Shaping an antibody against a helix-hairpin-helix protein

A glutamine near the end of a helix meets our antibody backbone to backbone. It belongs to the target, a helix-hairpin-helix DNA-binding motif class 1 domain-containing protein from Pseudomonadaceae. Every structure and binding outcome here comes from computation, not experiment.

Here is the target: MRFIWIVTLLVLLSPWASACETDRGSAAKVISSLEQASLNINVADVTALQRLRGIGAVKAQAIVEHRQTHGAFASVDELLEVKGIGKALLQRNRTLLTVD

And here is the starting antibody Fv: VH: QVQLVQSGAEVKKPGASVKVSCKASGYTFTFYGIHWVRQAPGQGLEWMGYILLWEGTASYHQNFKDRVTMTRDTSISTAYMELSRLRSDDTAVYYCARFTQSRPGVKGFGIWGQGTTVTVSS VL: DIVMSQSPSSLSASVGDRVTITCKSSQSLLAPYAGRNRLAWYQQKPGKSPKLLIYWASSLESGVPDRFSGSGSGTDFTLTISSLQPEDFATYYCQQSSGGWTFGQGTKLEIK

A model of the two together, with the target as the first chain:
Amino acid sequence: MRFIWIVTLLVLLSPWASACETDRGSAAKVISSLEQASLNINVADVTALQRLRGIGAVKAQAIVEHRQTHGAFASVDELLEVKGIGKALLQRNRTLLTVD
Amino acid sequence: QVQLVQSGAEVKKPGASVKVSCKASGYTFTFYGIHWVRQAPGQGLEWMGYILLWEGTASYHQNFKDRVTMTRDTSISTAYMELSRLRSDDTAVYYCARFTQSRPGVKGFGIWGQGTTVTVSS
Amino acid sequence: DIVMSQSPSSLSASVGDRVTITCKSSQSLLAPYAGRNRLAWYQQKPGKSPKLLIYWASSLESGVPDRFSGSGSGTDFTLTISSLQPEDFATYYCQQSSGGWTFGQGTKLEIK
Repeated sequence: MRFIWIVTLLVLLSPWASACETDRGSAAKVISSLEQASLNINVADVTALQRLRGIGAVKAQAIVEHRQTHGAFASVDELLEVKGIGKALLQRNRTLLTVD
Repeated sequence: QVQLVQSGAEVKKPGASVKVSCKASGYTFTFYGIHWVRQAPGQGLEWMGYILLWEGTASYHQNFKDRVTMTRDTSISTAYMELSRLRSDDTAVYYCARFTQSRPGVKGFGIWGQGTTVTVSS
Repeated sequence: DIVMSQSPSSLSASVGDRVTITCKSSQSLLAPYAGRNRLAWYQQKPGKSPKLLIYWASSLESGVPDRFSGSGSGTDFTLTISSLQPEDFATYYCQQSSGGWTFGQGTKLEIK
């Protein structure tokens, strides 16, 4: 009888755990969307930078090298100082980028 | 506070090597590169190269590329510059430096080590 | 390498004088986006590391007295000390970061 109540209590927590799983799945998608919508160019590695449209390994490496040798970017627009990054390329990606 | 603290003075003979260390504190070591600059007695500043501290990839000025090696140990936040086949004209103070961290957009070497005197004499 | 040439090589002046030091580069230092020049000025006292004074040709580093100012564009740059103080006795270097990192040969400022 006391074991059955403990097991029943744990089973009641299982539906709550399933609801948490569903909420966690939805929350993970929202968090992932926010993370994809805001890539910090001062901390993003070469792999993360390559997710941007028109940015391959060479341009991603140029971004990382620039911030490490010339200091952190003050604004997203400072990417125009990186070789191979033009206004059109920056505009395509602007809403995905931050410096903070 | 952000600091770069270098190893002590060295006296070397021609043909030897010297390895100068530069220990960083007060910031995330791997986010910034370390530049090396030297100054011979009574002379100006001469840029030698940099190292990217996350990857350990280095870039050297042409005048040094066949004699200099720049490395780092991320576990102790320390960069190294090794100069081989020393000549008497390598007698200089060797500095490590990086761009200022405290405000994005500052574009100069705002953070310097205290310098390491290397004397090369017979 | 971008060659940086300073003038004069040395200079004597009195406390309170206005001092100008010039720096010329072999190529334009203008950054295409910023519309600003990748030129810095440093002060170095004997036995000490260089100290950053000016960056972007005319921007004053934090903690630097406002008697220091920088001007110029493209290939021609000037450091000005509006009223020389005893502690300004030092060697001054310009430095470009537009193509590599190259310093001028230095200007030694001596107090009369």

Antibody residues carry HC for heavy chain or LC for light chain, and unprefixed residues are the target's. Numbering runs sequentially along each chain.

Our glutamine is Q68. HC loops cover its helix from E65 to H70, while the first LC loop reaches L80 and E81. Each variant is made from the best design so far, which we call the baseline.

When HC K107N is introduced into CDR-H3, predicted binding is essentially unchanged. Asparagine keeps the hydrogen bond to the H70 backbone but gives up the salt bridge to E78. LC R36 picks up that glutamate, which may compensate. We keep the lysine.

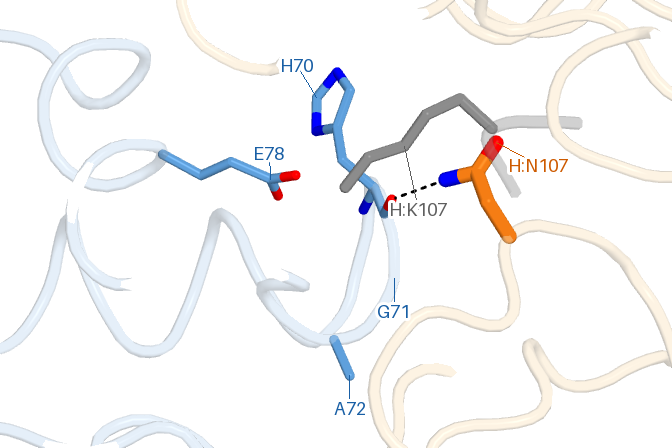
HC K107N is shown with H70, G71, A72 and E78, the old side chain in gray, the new in orange and target residues in blue. Throughout, dashed lines are the polar contacts of just the one model drawn; the text counts only contacts that most of the models share.

Introduced into CDR-H2, HC Y50L conserves the modelled affinity. Leucine still rests against T69 but loses tyrosine's packing and hydrogen bond with E65. A new backbone bond between HC G105 and A72 may offset that. The baseline stands.

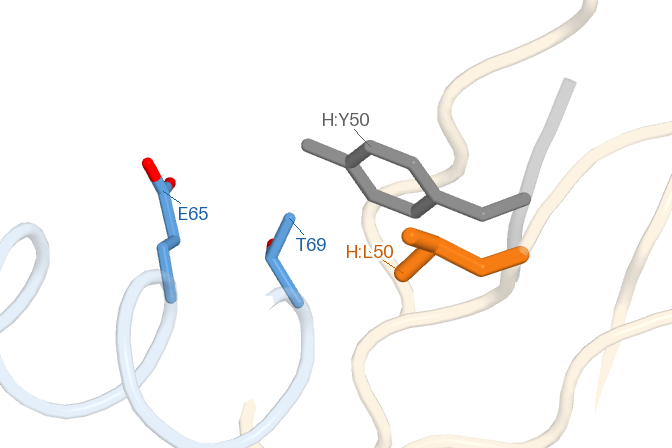
HC Y50L appears beside E65 and T69.

Scoring of HC L52H with HC L53I places the pair below the baseline. In CDR-H2, HC L52 lies against E65 and Q68, while HC L53 only grazes Q68. The variant cannot be placed reliably on the target. Polar histidine may suit that packing less well, but either mutation could be responsible, and we drop both.

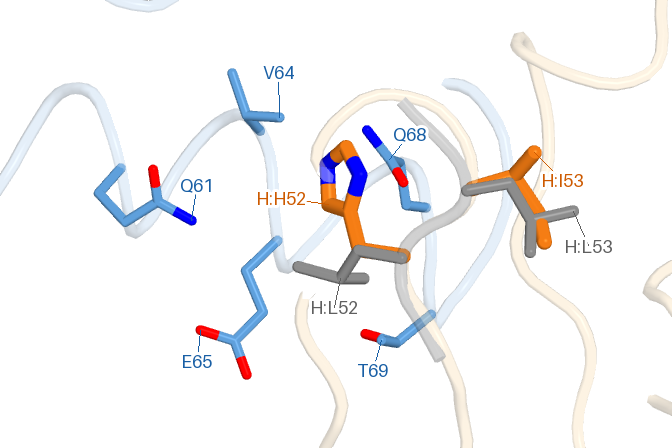
HC L52H and HC L53I are laid onto the earlier pose, with Q61, V64, E65, Q68 and T69.

When HC F31R enters CDR-H1, predicted binding improves. Phenylalanine leans on V43, whereas arginine merely brushes N42, V43 and Q68. Contact with G71 also passes from HC F99 to HC T100. These contacts do not really explain the gain. This variant becomes the baseline.

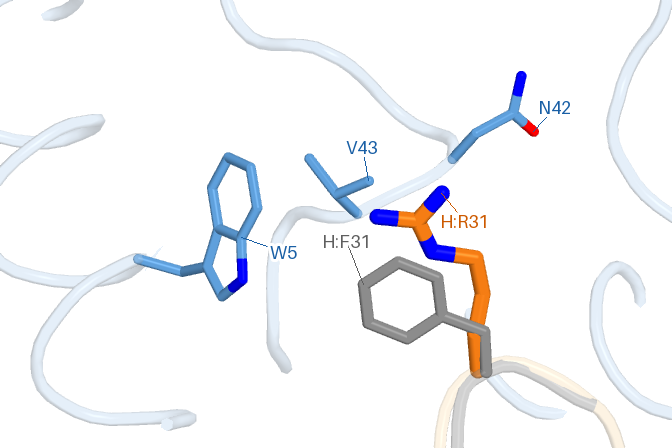
HC F31R is drawn with W5, N42 and V43.

Together, HC K107H and LC Y33F compromise the expected affinity. Histidine packs against H70 and G71 and keeps the bond to the H70 backbone, but loses lysine's bonds to G71 and A72 and its salt bridge to E78. In CDR-L1, phenylalanine touches L80 and E81, without tyrosine's K87 contact or backbone bond to E81. Lost polar contacts are a plausible cause, though we cannot divide the blame. Neither mutation stays.

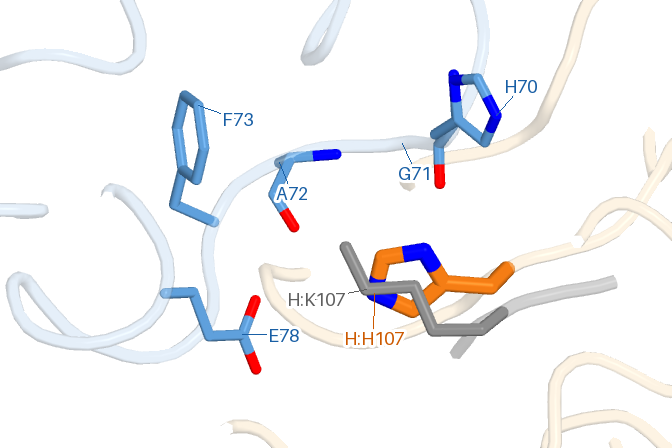
HC K107H appears with H70, G71, A72, F73 and E78.

Scoring puts HC Y50N with HC L53K far below the baseline. Beforehand, HC Y50 bonds to E65 and covers T69, and the HC L53 backbone bonds to Q68. Afterwards, no dependable binding arrangement emerges. Since leucine is tolerated at HC 50, asparagine may offer too little nonpolar surface, but the lysine could equally be at fault. We discard the pair.

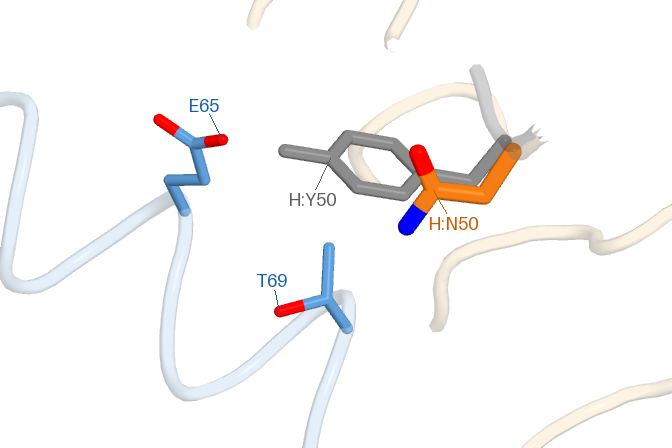
HC Y50N is laid onto the earlier pose, beside E65 and T69.

When LC R38K is introduced into CDR-L1, computed binding hardly moves. Lysine preserves the salt bridge to E81, suggesting that either positive side chain serves. Backbone bonds to Q68, H70 and E81 disappear elsewhere, and we retain arginine.

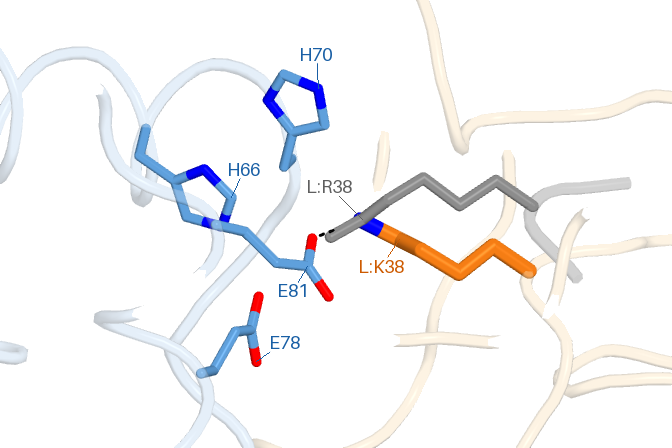
LC R38K is shown with H66, H70, E78 and E81.

In the same loop, LC P32S gives much the same predicted affinity. Proline only skims E81, while serine, which has a free backbone NH, makes a backbone bond to it. But LC A34 loses its own bond to E81, and LC Y33 shifts from L80 toward D77 and E78. It looks like an even trade, and proline stays.

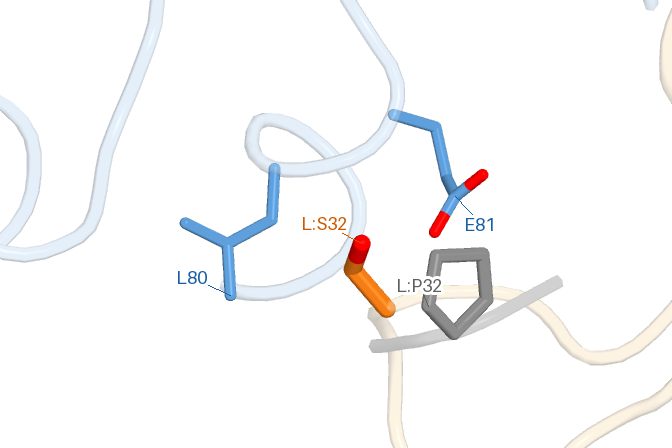
LC P32S appears beside L80 and E81.

Scoring of HC G33S with HC W54R places them level with the baseline. In CDR-H1, serine keeps glycine's backbone pairing with Q68, adds a side-chain bond to that backbone and touches T69. In CDR-H2, tryptophan's glancing contacts with D45 and Q68 give way to an arginine with no lasting partner. A gain may cancel a loss, or both may be neutral. Neither is carried forward.

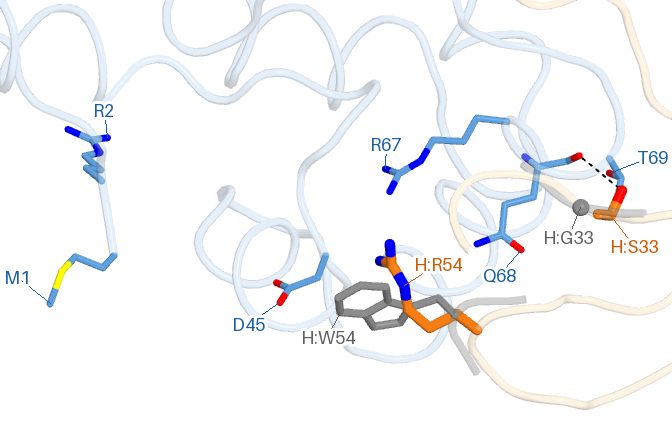
HC G33S and HC W54R are drawn with M1, R2, D45, R67, Q68 and T69.

When HC G108A is introduced into CDR-H3, predicted binding is greatly weakened. This glycine has no consistent target contact, yet alanine leaves the complex without a trustworthy pose. Perhaps the loop needs a backbone shape that glycine allows, or lacks room for a methyl group. We keep glycine.

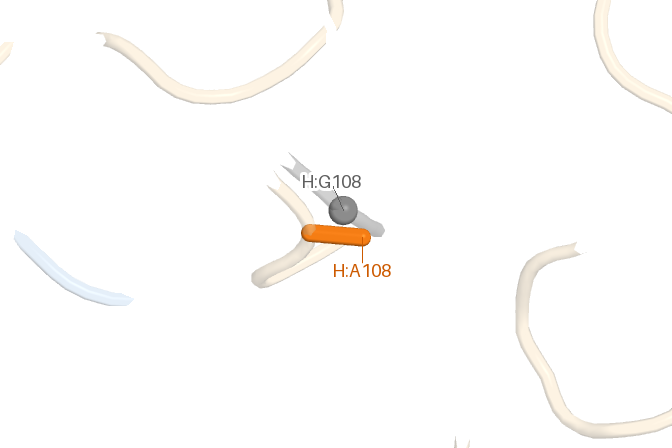
HC G108A is laid onto the earlier pose, with no target residue close enough to draw.

Also in CDR-H3, HC F99V improves the modelled affinity. Phenylalanine sits against T69 and H70, and valine against H70 and G71. HC G105 gains a backbone bond with A72, although some contacts elsewhere go, including the bond from HC K107 to H70. The smaller side chain may let the loop settle better around the helix end. This is our new baseline.

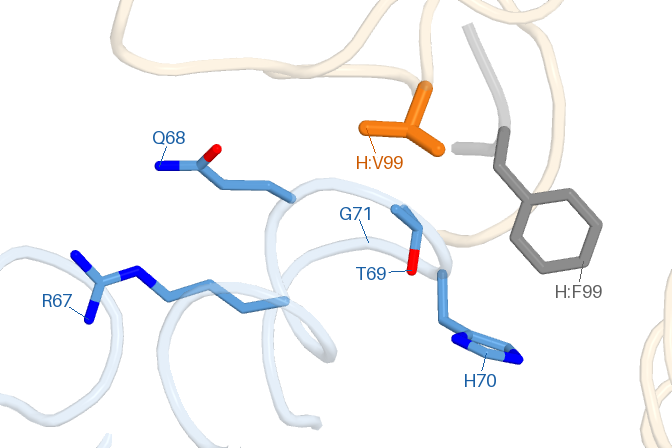
HC F99V appears with R67, Q68, T69, H70 and G71.

Scoring of HC G108A, now on the valine-containing design, places it far below the baseline. Glycine here just grazes H70, and with alanine the pose is again uncertain. The repeat supports a role in loop shape, one that shrinking HC 99 does not relieve. Glycine remains.

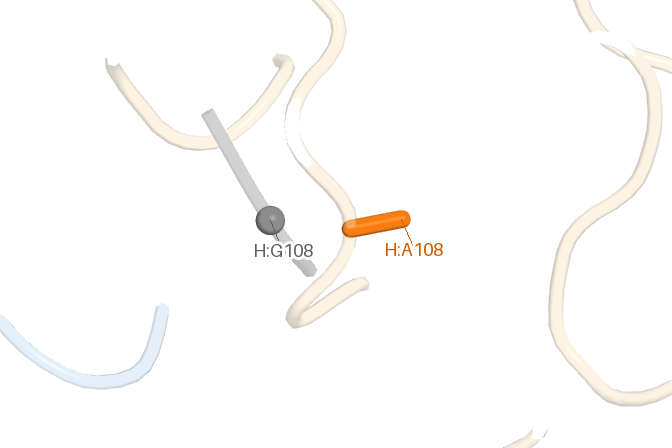
HC G108A is shown with no target residue near enough to draw.

When HC L53T and LC A34L are introduced together, predicted binding improves. At HC 53, a leucine with no persistent contact becomes a threonine that bonds to Q68 through both backbone and hydroxyl. Next door, HC W54 now lies against V46, Q61 and V64. At LC 34, alanine scarcely reaches E81, whereas leucine spreads over D77, E78 and E81 and makes a backbone bond to E81. Even acidic side chains offer carbon to pack against. Bonds from HC E55 to Q61 and HC G105 to A72 are lost. We cannot credit either mutation alone, and both join the baseline.

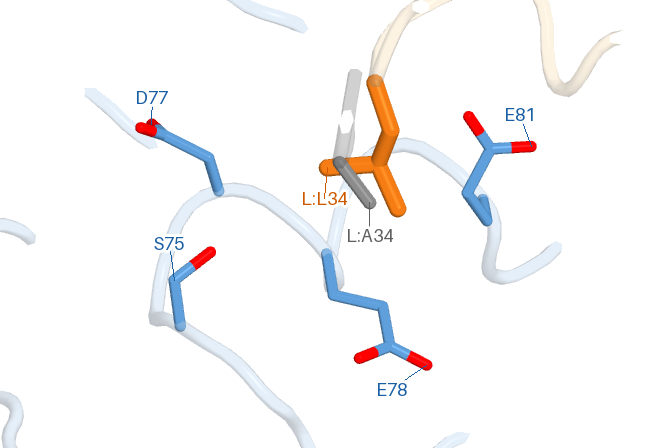
LC A34L is drawn with S75, D77, E78 and E81.

Introduced into this baseline, LC R38K conserves the expected affinity. Lysine again holds the E81 salt bridge and now packs there too, while LC Y33 and LC L34 lose their backbone bonds to E81. The charge seems to matter more than the shape. Arginine stays.

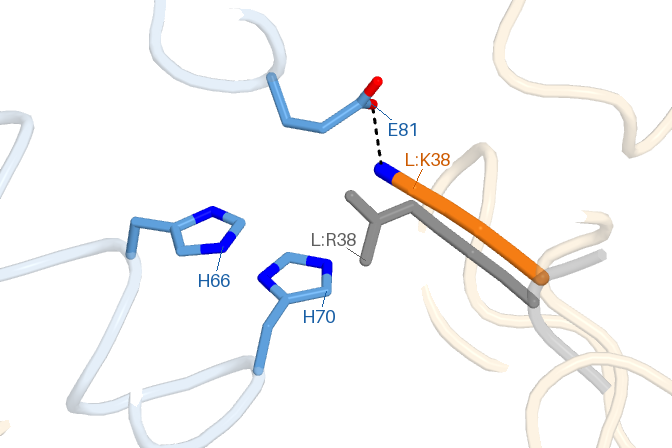
LC R38K appears with H66, H70 and E81.

Scoring of HC G33I places it far below the baseline. The glycine backbone hydrogen-bonds to Q68, and with isoleucine no convincing complex forms. Serine is tolerated here in an earlier pair, so the likely problem is branched bulk where the backbones approach closely. We keep glycine.

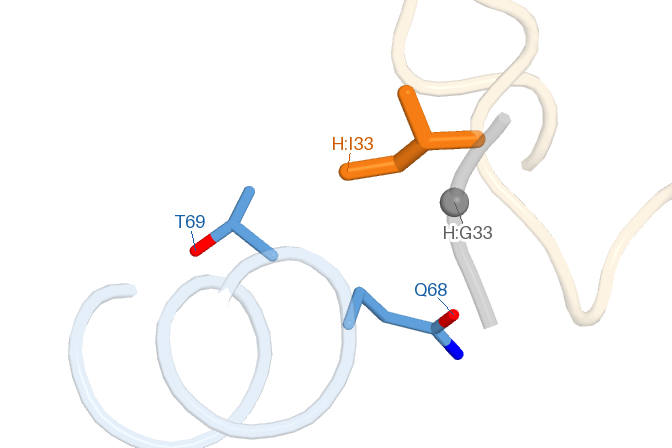
HC G33I is shown beside Q68 and T69.

The best design therefore carries HC F31R, HC L53T, HC F99V and LC A34L. It is predicted to bind far better than the start, with a confidently modelled interface.

Here is its sequence: VH: QVQLVQSGAEVKKPGASVKVSCKASGYTFTRYGIHWVRQAPGQGLEWMGYILTWEGTASYHQNFKDRVTMTRDTSISTAYMELSRLRSDDTAVYYCARVTQSRPGVKGFGIWGQGTTVTVSS VL: DIVMSQSPSSLSASVGDRVTITCKSSQSLLAPYLGRNRLAWYQQKPGKSPKLLIYWASSLESGVPDRFSGSGSGTDFTLTISSLQPEDFATYYCQQSSGGWTFGQGTKLEIK

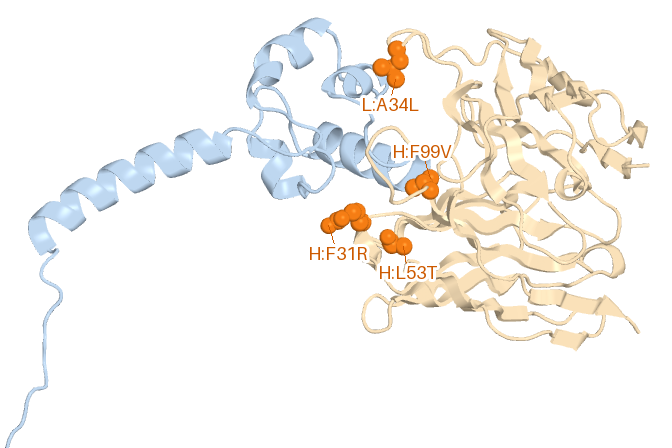
The whole final complex shows the target in pale blue and the antibody in pale orange, with changed side chains as orange spheres.

So what does this target want? The predictions favor a close, polar grip on Q68, from the backbones of HC T30, HC R31 and HC G33 and from threonine at HC 53. Along that helix, they favor nonpolar or aromatic side chains at HC 50, HC 52, HC 54 and LC 101, with HC H35 bonding to the T69 backbone and a compact valine at HC 99.

At the acidic patch, they favor lysine at HC 107 facing E78, though asparagine is tolerated, and arginine or lysine at LC 38 facing E81. LC Y33 and LC L34 add packing and backbone bonds, with the leucine's benefit seen only alongside HC T53. They argue against bulk at HC 33, against even alanine at HC 108, and against the pairs HC L52H with HC L53I, HC Y50N with HC L53K, and HC K107H with LC Y33F.